Side-chain substitutions in a minibinder against an ArsR-type helix-turn-helix protein

A surface rich in arginine, lysine and glutamine poses a chemical problem: any partner that covers these side chains must compensate for the water it displaces. The site considered here, on an HTH arsR-type domain-containing protein from Pseudomonadota, mixes such residues with a few nonpolar ones across helices, strands and loops. All structures and effects on binding described below are computed estimates, untested by experiment.

Target sequence: MELQHLDKIERTHELDRMAVNAKRASEFLKALAHESRLMILCILAEGEKSVSELEEILSLRQPTVSQQLARLRGDGLVATRRDGKTIYYSLASEEARVVIGAVYDVFCRKQRKR

Starting design, a helical minibinder of 94 residues: SKEILKQFRQIVKDLKEAYEESDEKDEMNRAMLKASDIVLSISDEDLVKLFDALESDDEFKKVALELLGEDVKPYIDQILEIIGIEYLLVYNSQ

A model of the two together, with the target as the first chain:
Amino acid sequence: MELQHLDKIERTHELDRMAVNAKRASEFLKALAHESRLMILCILAEGEKSVSELEEILSLRQPTVSQQLARLRGDGLVATRRDGKTIYYSLASEEARVVIGAVYDVFCRKQRKR
Amino acid sequence: SKEILKQFRQIVKDLKEAYEESDEKDEMNRAMLKASDIVLSISDEDLVKLFDALESDDEFKKVALELLGEDVKPYIDQILEIIGIEYLLVYNSQ
Repeated sequence: MELQHLDKIERTHELDRMAVNAKRASEFLKALAHESRLMILCILAEGEKSVSELEEILSLRQPTVSQQLARLRGDGLVATRRDGKTIYYSLASEEARVVIGAVYDVFCRKQRKR
Repeated sequence: SKEILKQFRQIVKDLKEAYEESDEKDEMNRAMLKASDIVLSISDEDLVKLFDALESDDEFKKVALELLGEDVKPYIDQILEIIGIEYLLVYNSQ
């Protein structure tokens, strides 16, 4: 009986796909689960920034900003654009933009006017 | 100038310390820590050549492999991240 075998194979493929998606979502959330990385992502949701601009806005030590940006880029959450000797960072992930927007809406109620 | 190289090395030393103190001890952070050590071992002359290559990721990687050897190939992306970010911070602080 081939129909039952094919149904079983299809169910197995569906469960494997669910596991892959769960792993991908878990890794994404782990990358977001850091105070400095969340702040960087919130700032980048409003537009691209250089590392110097991020350091100034966040009032963080430069090595901390650099460390978190390298992590975010390695996780695929930000992208870089080189313009001569300046590097600009921006969000590279629509998933990050959606999730950061939700985090902001839930936890930050201050009006954004500029 | 020698002051730019001195500031750059100090910033990379501070970056290495931040990775050593991080409570995130995964493969990505270990690679960045190793890349920091490699960058700190680079001569002034070779650093200047690498700074000049920063306008293109592909050119940087080519120059880095030529100057530093095949041994750095597993860390080339991390080396580019460190040098690109930290040099630009020093350059833009002038």

Mutations always refer to the binder. Each mutant is made from the running best and compared with it, and its mutations are carried forward only if it ranks higher.

The first mutant, p.Glu86His, replaces a helix 5 glutamate that only grazes target Ser66. Its rank is essentially unchanged. Histidine makes the same marginal contact, while binder Glu81 stops packing against target Arg73. Neither side chain at position 86 appears to contribute much.

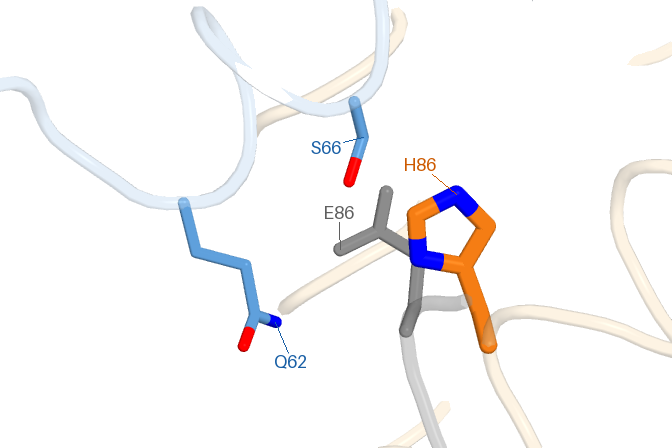
The p.Glu86His site with target Gln62 and Ser66, showing the old side chain in gray, the new one in orange and target residues in blue. Here and below, any dashes link polar atoms that lie close in one sampled model; some don't hold up in repeat predictions, and the text doesn't count them.

In p.Glu55Arg, the charge is reversed on a loop residue that has no consistent contact with the target. The prediction puts this mutant level with the starting design. Arginine likewise finds no lasting partner, which probably explains the indifference to charge, and binder Glu81 again loses its packing against target Arg73.

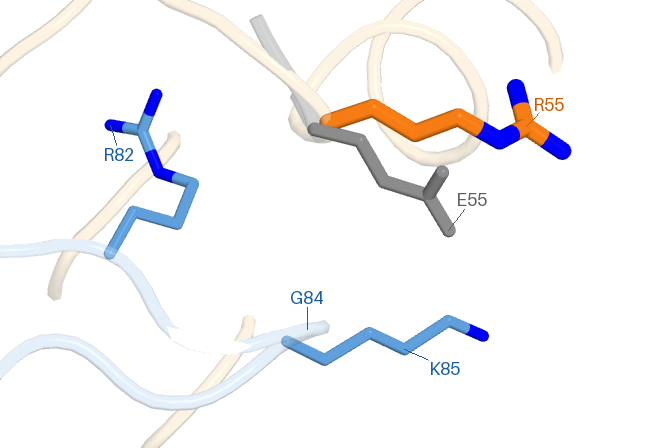
The p.Glu55Arg site with target Arg82, Gly84 and Lys85.

The mutation p.Tyr87Glu puts an acid in place of a helix 5 tyrosine that also lacks a regular target partner. This mutant is less likely to bind, by the model, and cannot be placed reliably on the target. Direct contacts do not explain the result; the ring may help support the binder's own fold.

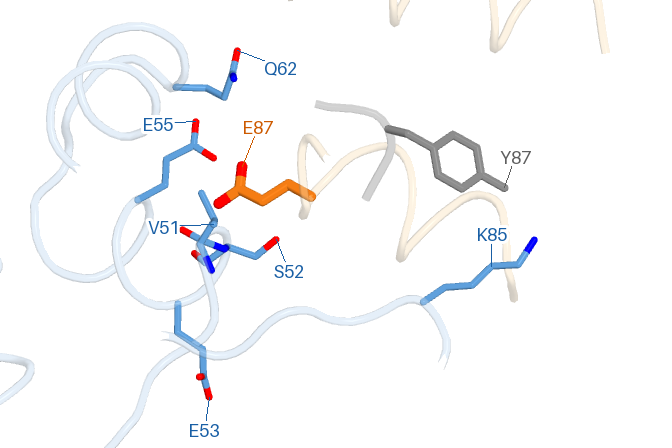
The p.Tyr87Glu mutant laid onto the earlier design's pose, near target Val51, Glu53, Glu55 and Lys85.

With p.Tyr91Phe, a helix 5 ring resting against target Lys85 loses its hydroxyl. The ranking hardly moves. Phenylalanine keeps no stable target contact, and the packing of binder Glu81 against target Arg73 also lapses, so the contact between ring and lysine seems dispensable in this background.

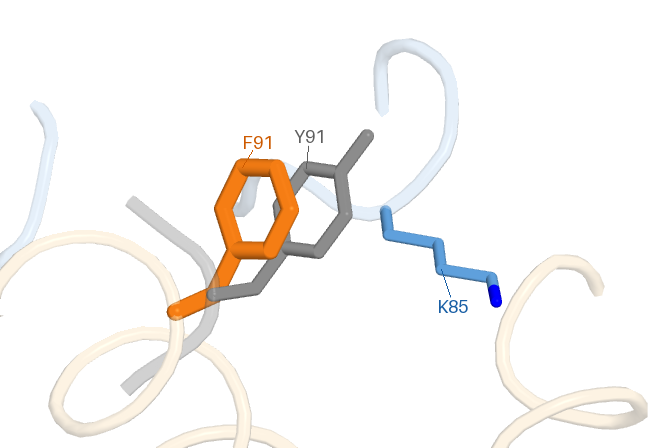
The p.Tyr91Phe site beside target Lys85.

Binder Leu89, on helix 5, lies against target Val51 and Gln62, and p.Leu89Arg makes it longer and positively charged. The mutant comes out behind in the prediction. No dependable bound arrangement emerges. A plausible reason is that the target valine offers nonpolar packing but nothing to compensate for burying a guanidinium group.

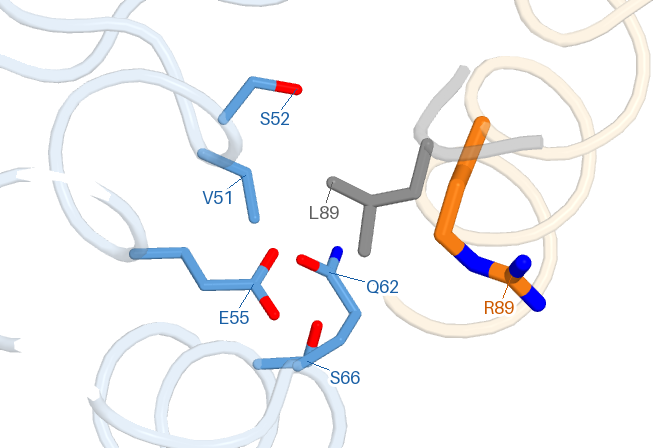
The p.Leu89Arg site among target Val51, Ser52, Glu55, Gln62 and Ser66.

On helix 1, p.Tyr19Phe removes the hydroxyl from a tyrosine that packs against target Gln67. The modelled interface improves, and Phe19 joins the running best. The ring still meets Gln67, so the contacts give no clear cause. Possibly the hydroxyl costs some desolvation without earning a good hydrogen bond in return.

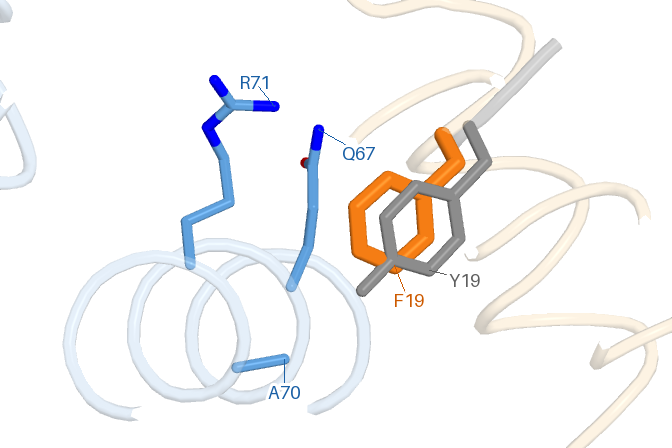
The p.Tyr19Phe site with target Gln67, Ala70 and Arg71.

The mutation p.Ile11Gln introduces an amide on helix 1, where isoleucine just brushes target Gln62. This mutant ranks far higher and becomes the running best, carrying both Gln11 and Phe19. The new glutamine hydrogen-bonds to target Gln62, although a hydrogen bond between binder Glu86 and target Ser66 is lost. The gain probably comes from giving the target amide a polar partner of suitable reach.

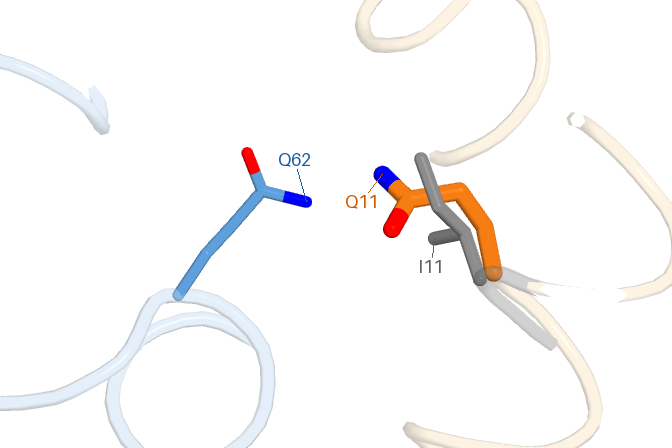
The p.Ile11Gln site beside target Gln62.

At the same position, p.Gln11Leu exchanges the glutamine bonded to target Gln62 for a hydrocarbon of similar size. The modelled interface deteriorates sharply. Leucine makes only glancing contact with Gln62, and binder Ile85 no longer packs against target Ile87. Since isoleucine and leucine both fall well short of glutamine, hydrogen bonding appears to matter more here than bulk.

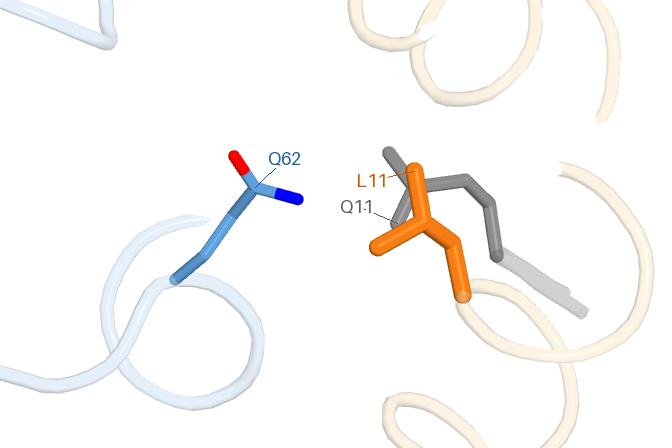
The p.Gln11Leu site beside target Gln62.

In p.Tyr91Asp, a short acid replaces the ring that lies against target Lys85. The mutant ranks lower. Aspartate nevertheless packs against the lysine and forms a salt bridge with it, and binder Glu81 gains packing against target Arg73. An exposed ion pair may be worth too little to offset the poor helix propensity of aspartate.

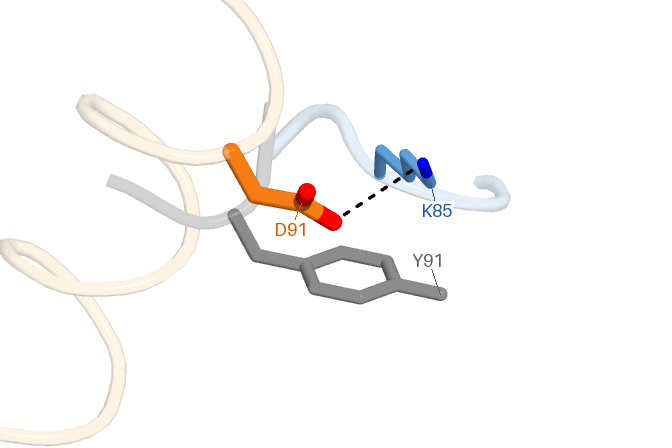
The p.Tyr91Asp site beside target Lys85.

The mutation p.Leu89Met substitutes an unbranched nonpolar chain for the leucine touching target Val51 and Gln62. By the model, binding becomes less likely. Methionine keeps both contacts and binder Glu81 gains a hydrogen bond to target Tyr89, but binder Ala18 and Ile85 lose their packing against target Pro63 and Ile87, respectively. The shape of leucine may help seat both helices.

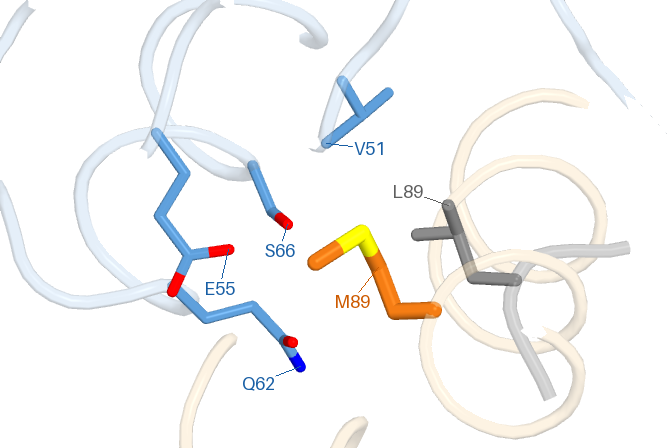
The p.Leu89Met site with target Val51, Glu55, Gln62 and Ser66.

Binder Asp14 sits on helix 1 against target Pro63, and p.Asp14Glu lengthens it by one methylene. The mutant falls far behind in the prediction. Glutamate still touches the proline, and binder Glu81 gains packing against target Arg73, so the contacts do not account for the drop. The position may demand a closely placed carboxylate.

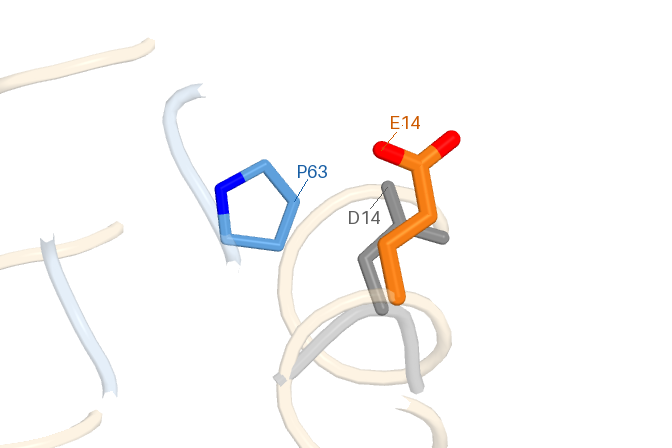
The p.Asp14Glu site beside target Pro63.

The mutation p.Glu81Asp shortens a helix 5 residue that, in the running best, packs against target Ala70 and forms a salt bridge with target Arg73. The modelled interface deteriorates. Aspartate preserves the salt bridge but loses the alanine contact, suggesting that reach matters here and that charge alone is insufficient.

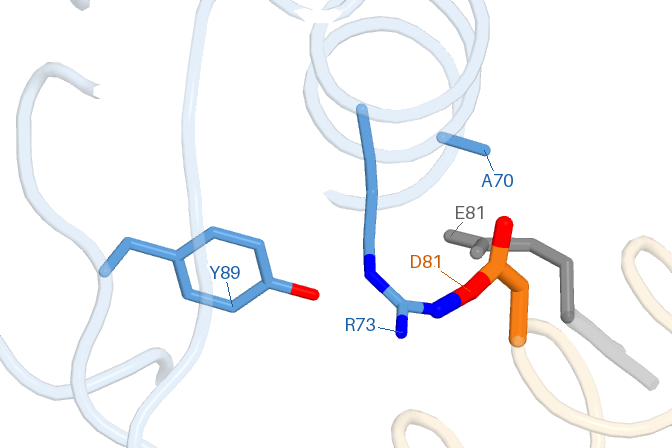
The p.Glu81Asp site with target Ala70, Arg73 and Tyr89.

With p.Phe19Arg, a flexible cation replaces the ring now lying against target Gln67 and Arg71. The model finds this mutant much less likely to bind and gives it no trustworthy placement. Arginine presumably sacrifices the nonpolar ring's packing while bringing a like charge close to target Arg71.

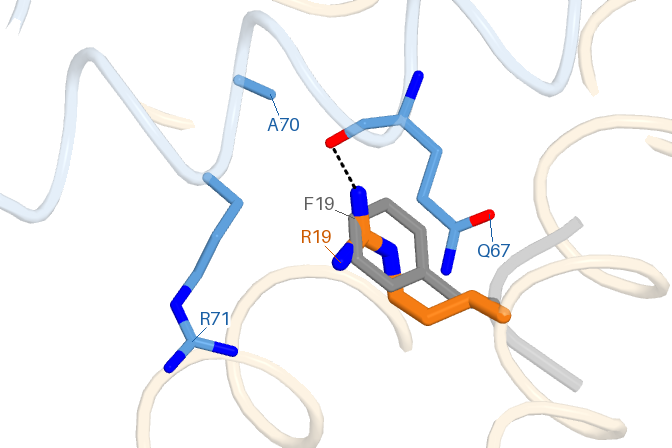
The p.Phe19Arg site with target Gln67, Ala70 and Arg71.

In p.Glu81Met, the glutamate that meets target Ala70 and Arg73 gives way to a nonpolar chain of comparable length. The mutant ranks far lower. The binder shifts, with methionine against target Phe107, and binder Ala18 loses both its packing with target Pro63 and its backbone hydrogen bond to target Gln67. A polar tip at position 81 may help specify where the binder sits.

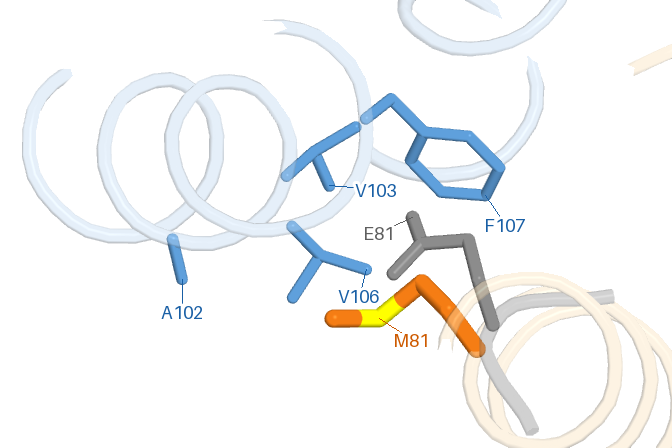
The p.Glu81Met site, with the old binder laid onto the new pose, near target Ala102, Val103, Val106 and Phe107.

The combination p.Asp14Val/p.Asp26Tyr/p.Glu86Ser removes three binder acids: Asp14 rests against target Pro63, loop residue Asp26 pairs with target Arg71, and Glu86 skims target Gln62 and Ser66. It comes out far behind in the prediction, and the model settles on no credible complex. Losing negative charge opposite a basic surface is a likely factor, although the individual mutations' shares cannot be separated.

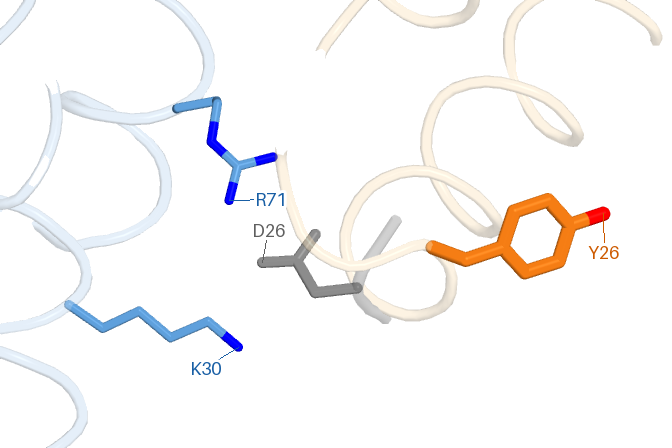
The p.Asp26Tyr site, with the mutant laid onto the earlier design's pose, near target Lys30 and Arg71.

The mutant p.Glu24Leu/p.Leu54Phe/p.Leu89Arg alters a loop glutamate salt-bridged to target Arg37 and Arg71, a helix 3 leucine in faint contact with target Arg82, and the leucine against target Val51 and Gln62. The modelled interface deteriorates greatly. Binder Leu24 retains only packing against Arg71, while binder Phe54 packs against target Arg82 and Lys85 and makes a backbone hydrogen bond to the former. New salt bridges link binder Arg89 to target Glu55 and binder Asp57 to target Arg82, and binder Phe19 reaches target Ala70. However, binder Gln11 and Ala18 lose their hydrogen bonds to the target, and binder Ile85 loses its packing. The added contacts apparently cannot replace those given up.

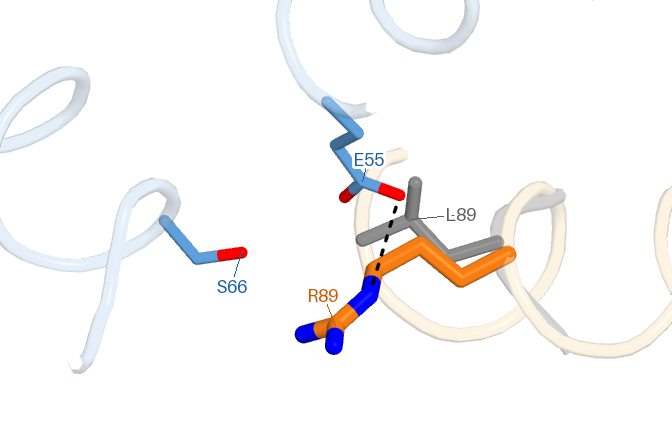
The p.Leu89Arg site, with the old binder laid onto the new pose, near target Glu55 and Ser66.

In p.Asp14Ser/p.Asn29Ser/p.Ile85Val, smaller residues replace the aspartate against target Pro63, a helix 2 asparagine at the fringe of target Arg71, and the helix 5 isoleucine against target Ile87. This mutant ranks much lower. Binder Ser14 keeps the proline contact and Ser29 hydrogen-bonds to the arginine, but Val85 only grazes target Ile87 and Tyr89, and binder Ala18 loses its backbone hydrogen bond to target Gln67. Removal of Asp14 is a reasonable suspect, given that position's sensitivity to glutamate, but it is not isolated here.

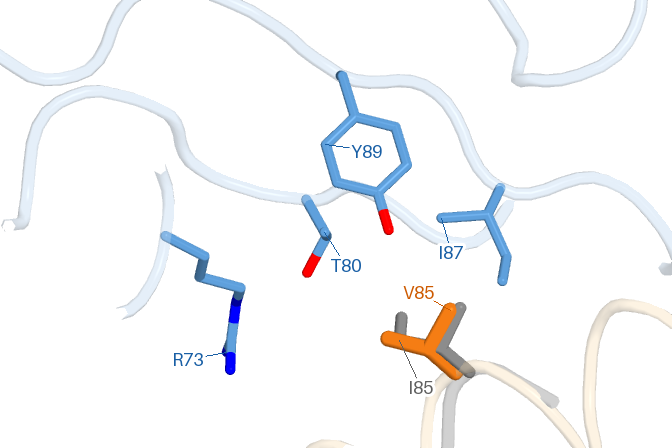
The p.Ile85Val site with target Arg73, Thr80, Ile87 and Tyr89.

The combination p.Glu81Gln/p.Ile85Val/p.Tyr91Met lies wholly on helix 5, where the glutamate meets target Ala70 and Arg73, the isoleucine target Ile87, and the tyrosine target Lys85. It comes out ahead in the prediction, and all three mutations enter the running best. Binder Gln81 gives up the salt bridge but packs against both of its predecessor's partners and hydrogen-bonds to the backbone of target Ala70. Binder Val85 makes only light contacts, Met91 lies against the lysine, and Asn92 gains a hydrogen bond to target Thr86. The new hydrogen bonds may outweigh the lost ion pair, though no single mutation can be credited.

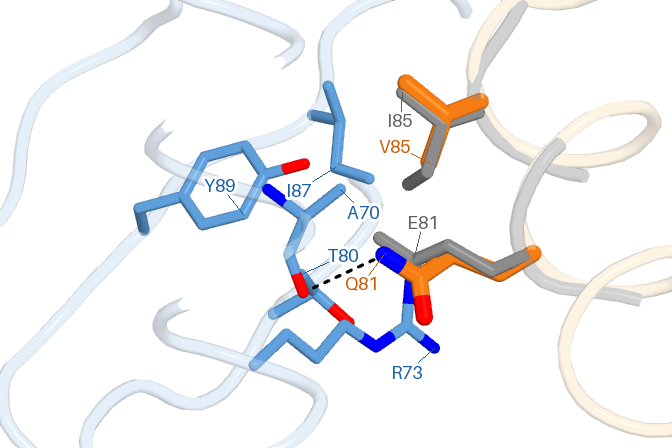
The p.Glu81Gln/p.Ile85Val sites with target Ala70, Arg73, Thr80, Ile87 and Tyr89.

The mutant p.Asn29Gln/p.Val85Ala/p.Met91Gln changes the asparagine that brushes target Arg71, the valine that skims target Arg73, Ile87 and Tyr89, and the methionine against target Lys85. It is far less likely to bind, by the model. Binder Gln29 remains marginal, Ala85 grazes only target Tyr89, and Gln91 keeps the lysine contact. Binder Phe19 gains packing against target Ala70, but Ala18 loses its backbone hydrogen bond to target Gln67. Reduced nonpolar bulk on helix 5 may disturb the seating of helix 1, although the three effects are confounded.

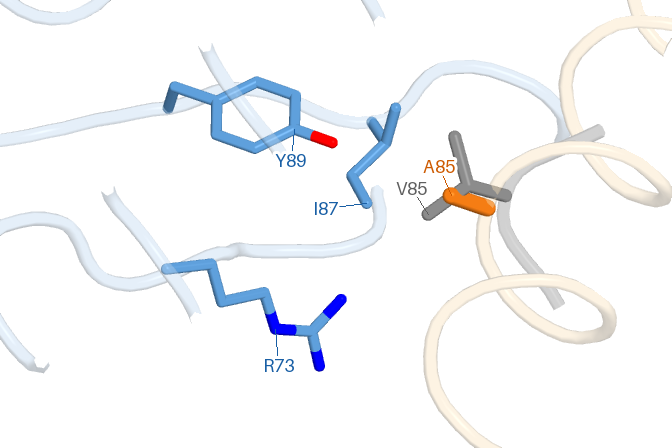
The p.Val85Ala site with target Arg73, Ile87 and Tyr89.

The best design overall is p.Ile11Gln/p.Tyr19Phe/p.Glu81Gln/p.Ile85Val/p.Tyr91Met. It ranks far higher than the starting design, and its interface is predicted with confidence.

Final sequence: SKEILKQFRQQVKDLKEAFEESDEKDEMNRAMLKASDIVLSISDEDLVKLFDALESDDEFKKVALELLGEDVKPYIDQILQIIGVEYLLVMNSQ

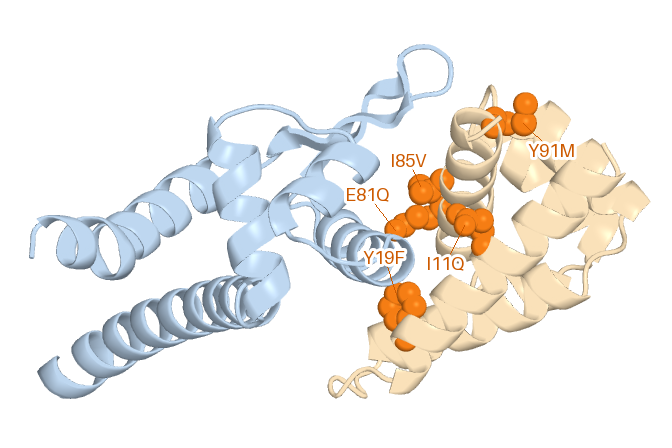
The whole final complex, with the target in pale blue, the binder in pale orange and side chains that differ from the start as orange spheres.

The predictions favor a binder that engages this target through helices 1 and 5, supported by an acidic loop. On helix 1 they favor an amide at position 11 to bond with target Gln62, aspartate at 14 against target Pro63, and a nonpolar ring at 19 against target Gln67 and Arg71. Binder Leu15 and Ala18 complete this face, and loss of the Ala18 backbone hydrogen bond recurs among mutants that rank far lower. Binder Glu24 pairs with target Arg37 and Arg71, and Asp26 with the latter, though these acids are varied only in combinations. Nearby, binder Met28 covers target Arg71 and Gly74.

On helix 5, the predictions favor a polar side chain at position 81 long enough to reach target Ala70, and leucine at 89 against target Val51 and Gln62. Binder Leu88 packs against target Arg82 and Ile87, Asn92 bonds to target Thr86, and Gln81, Val85 and Met91 are supported as a set. The predictions disfavor aliphatic residues at 11, glutamate at 14 or 87, arginine at 19 or 89, methionine at 81 or 89, and aspartate at 81 or 91, as well as new salt bridges gained at the expense of the existing hydrogen bonds and packing.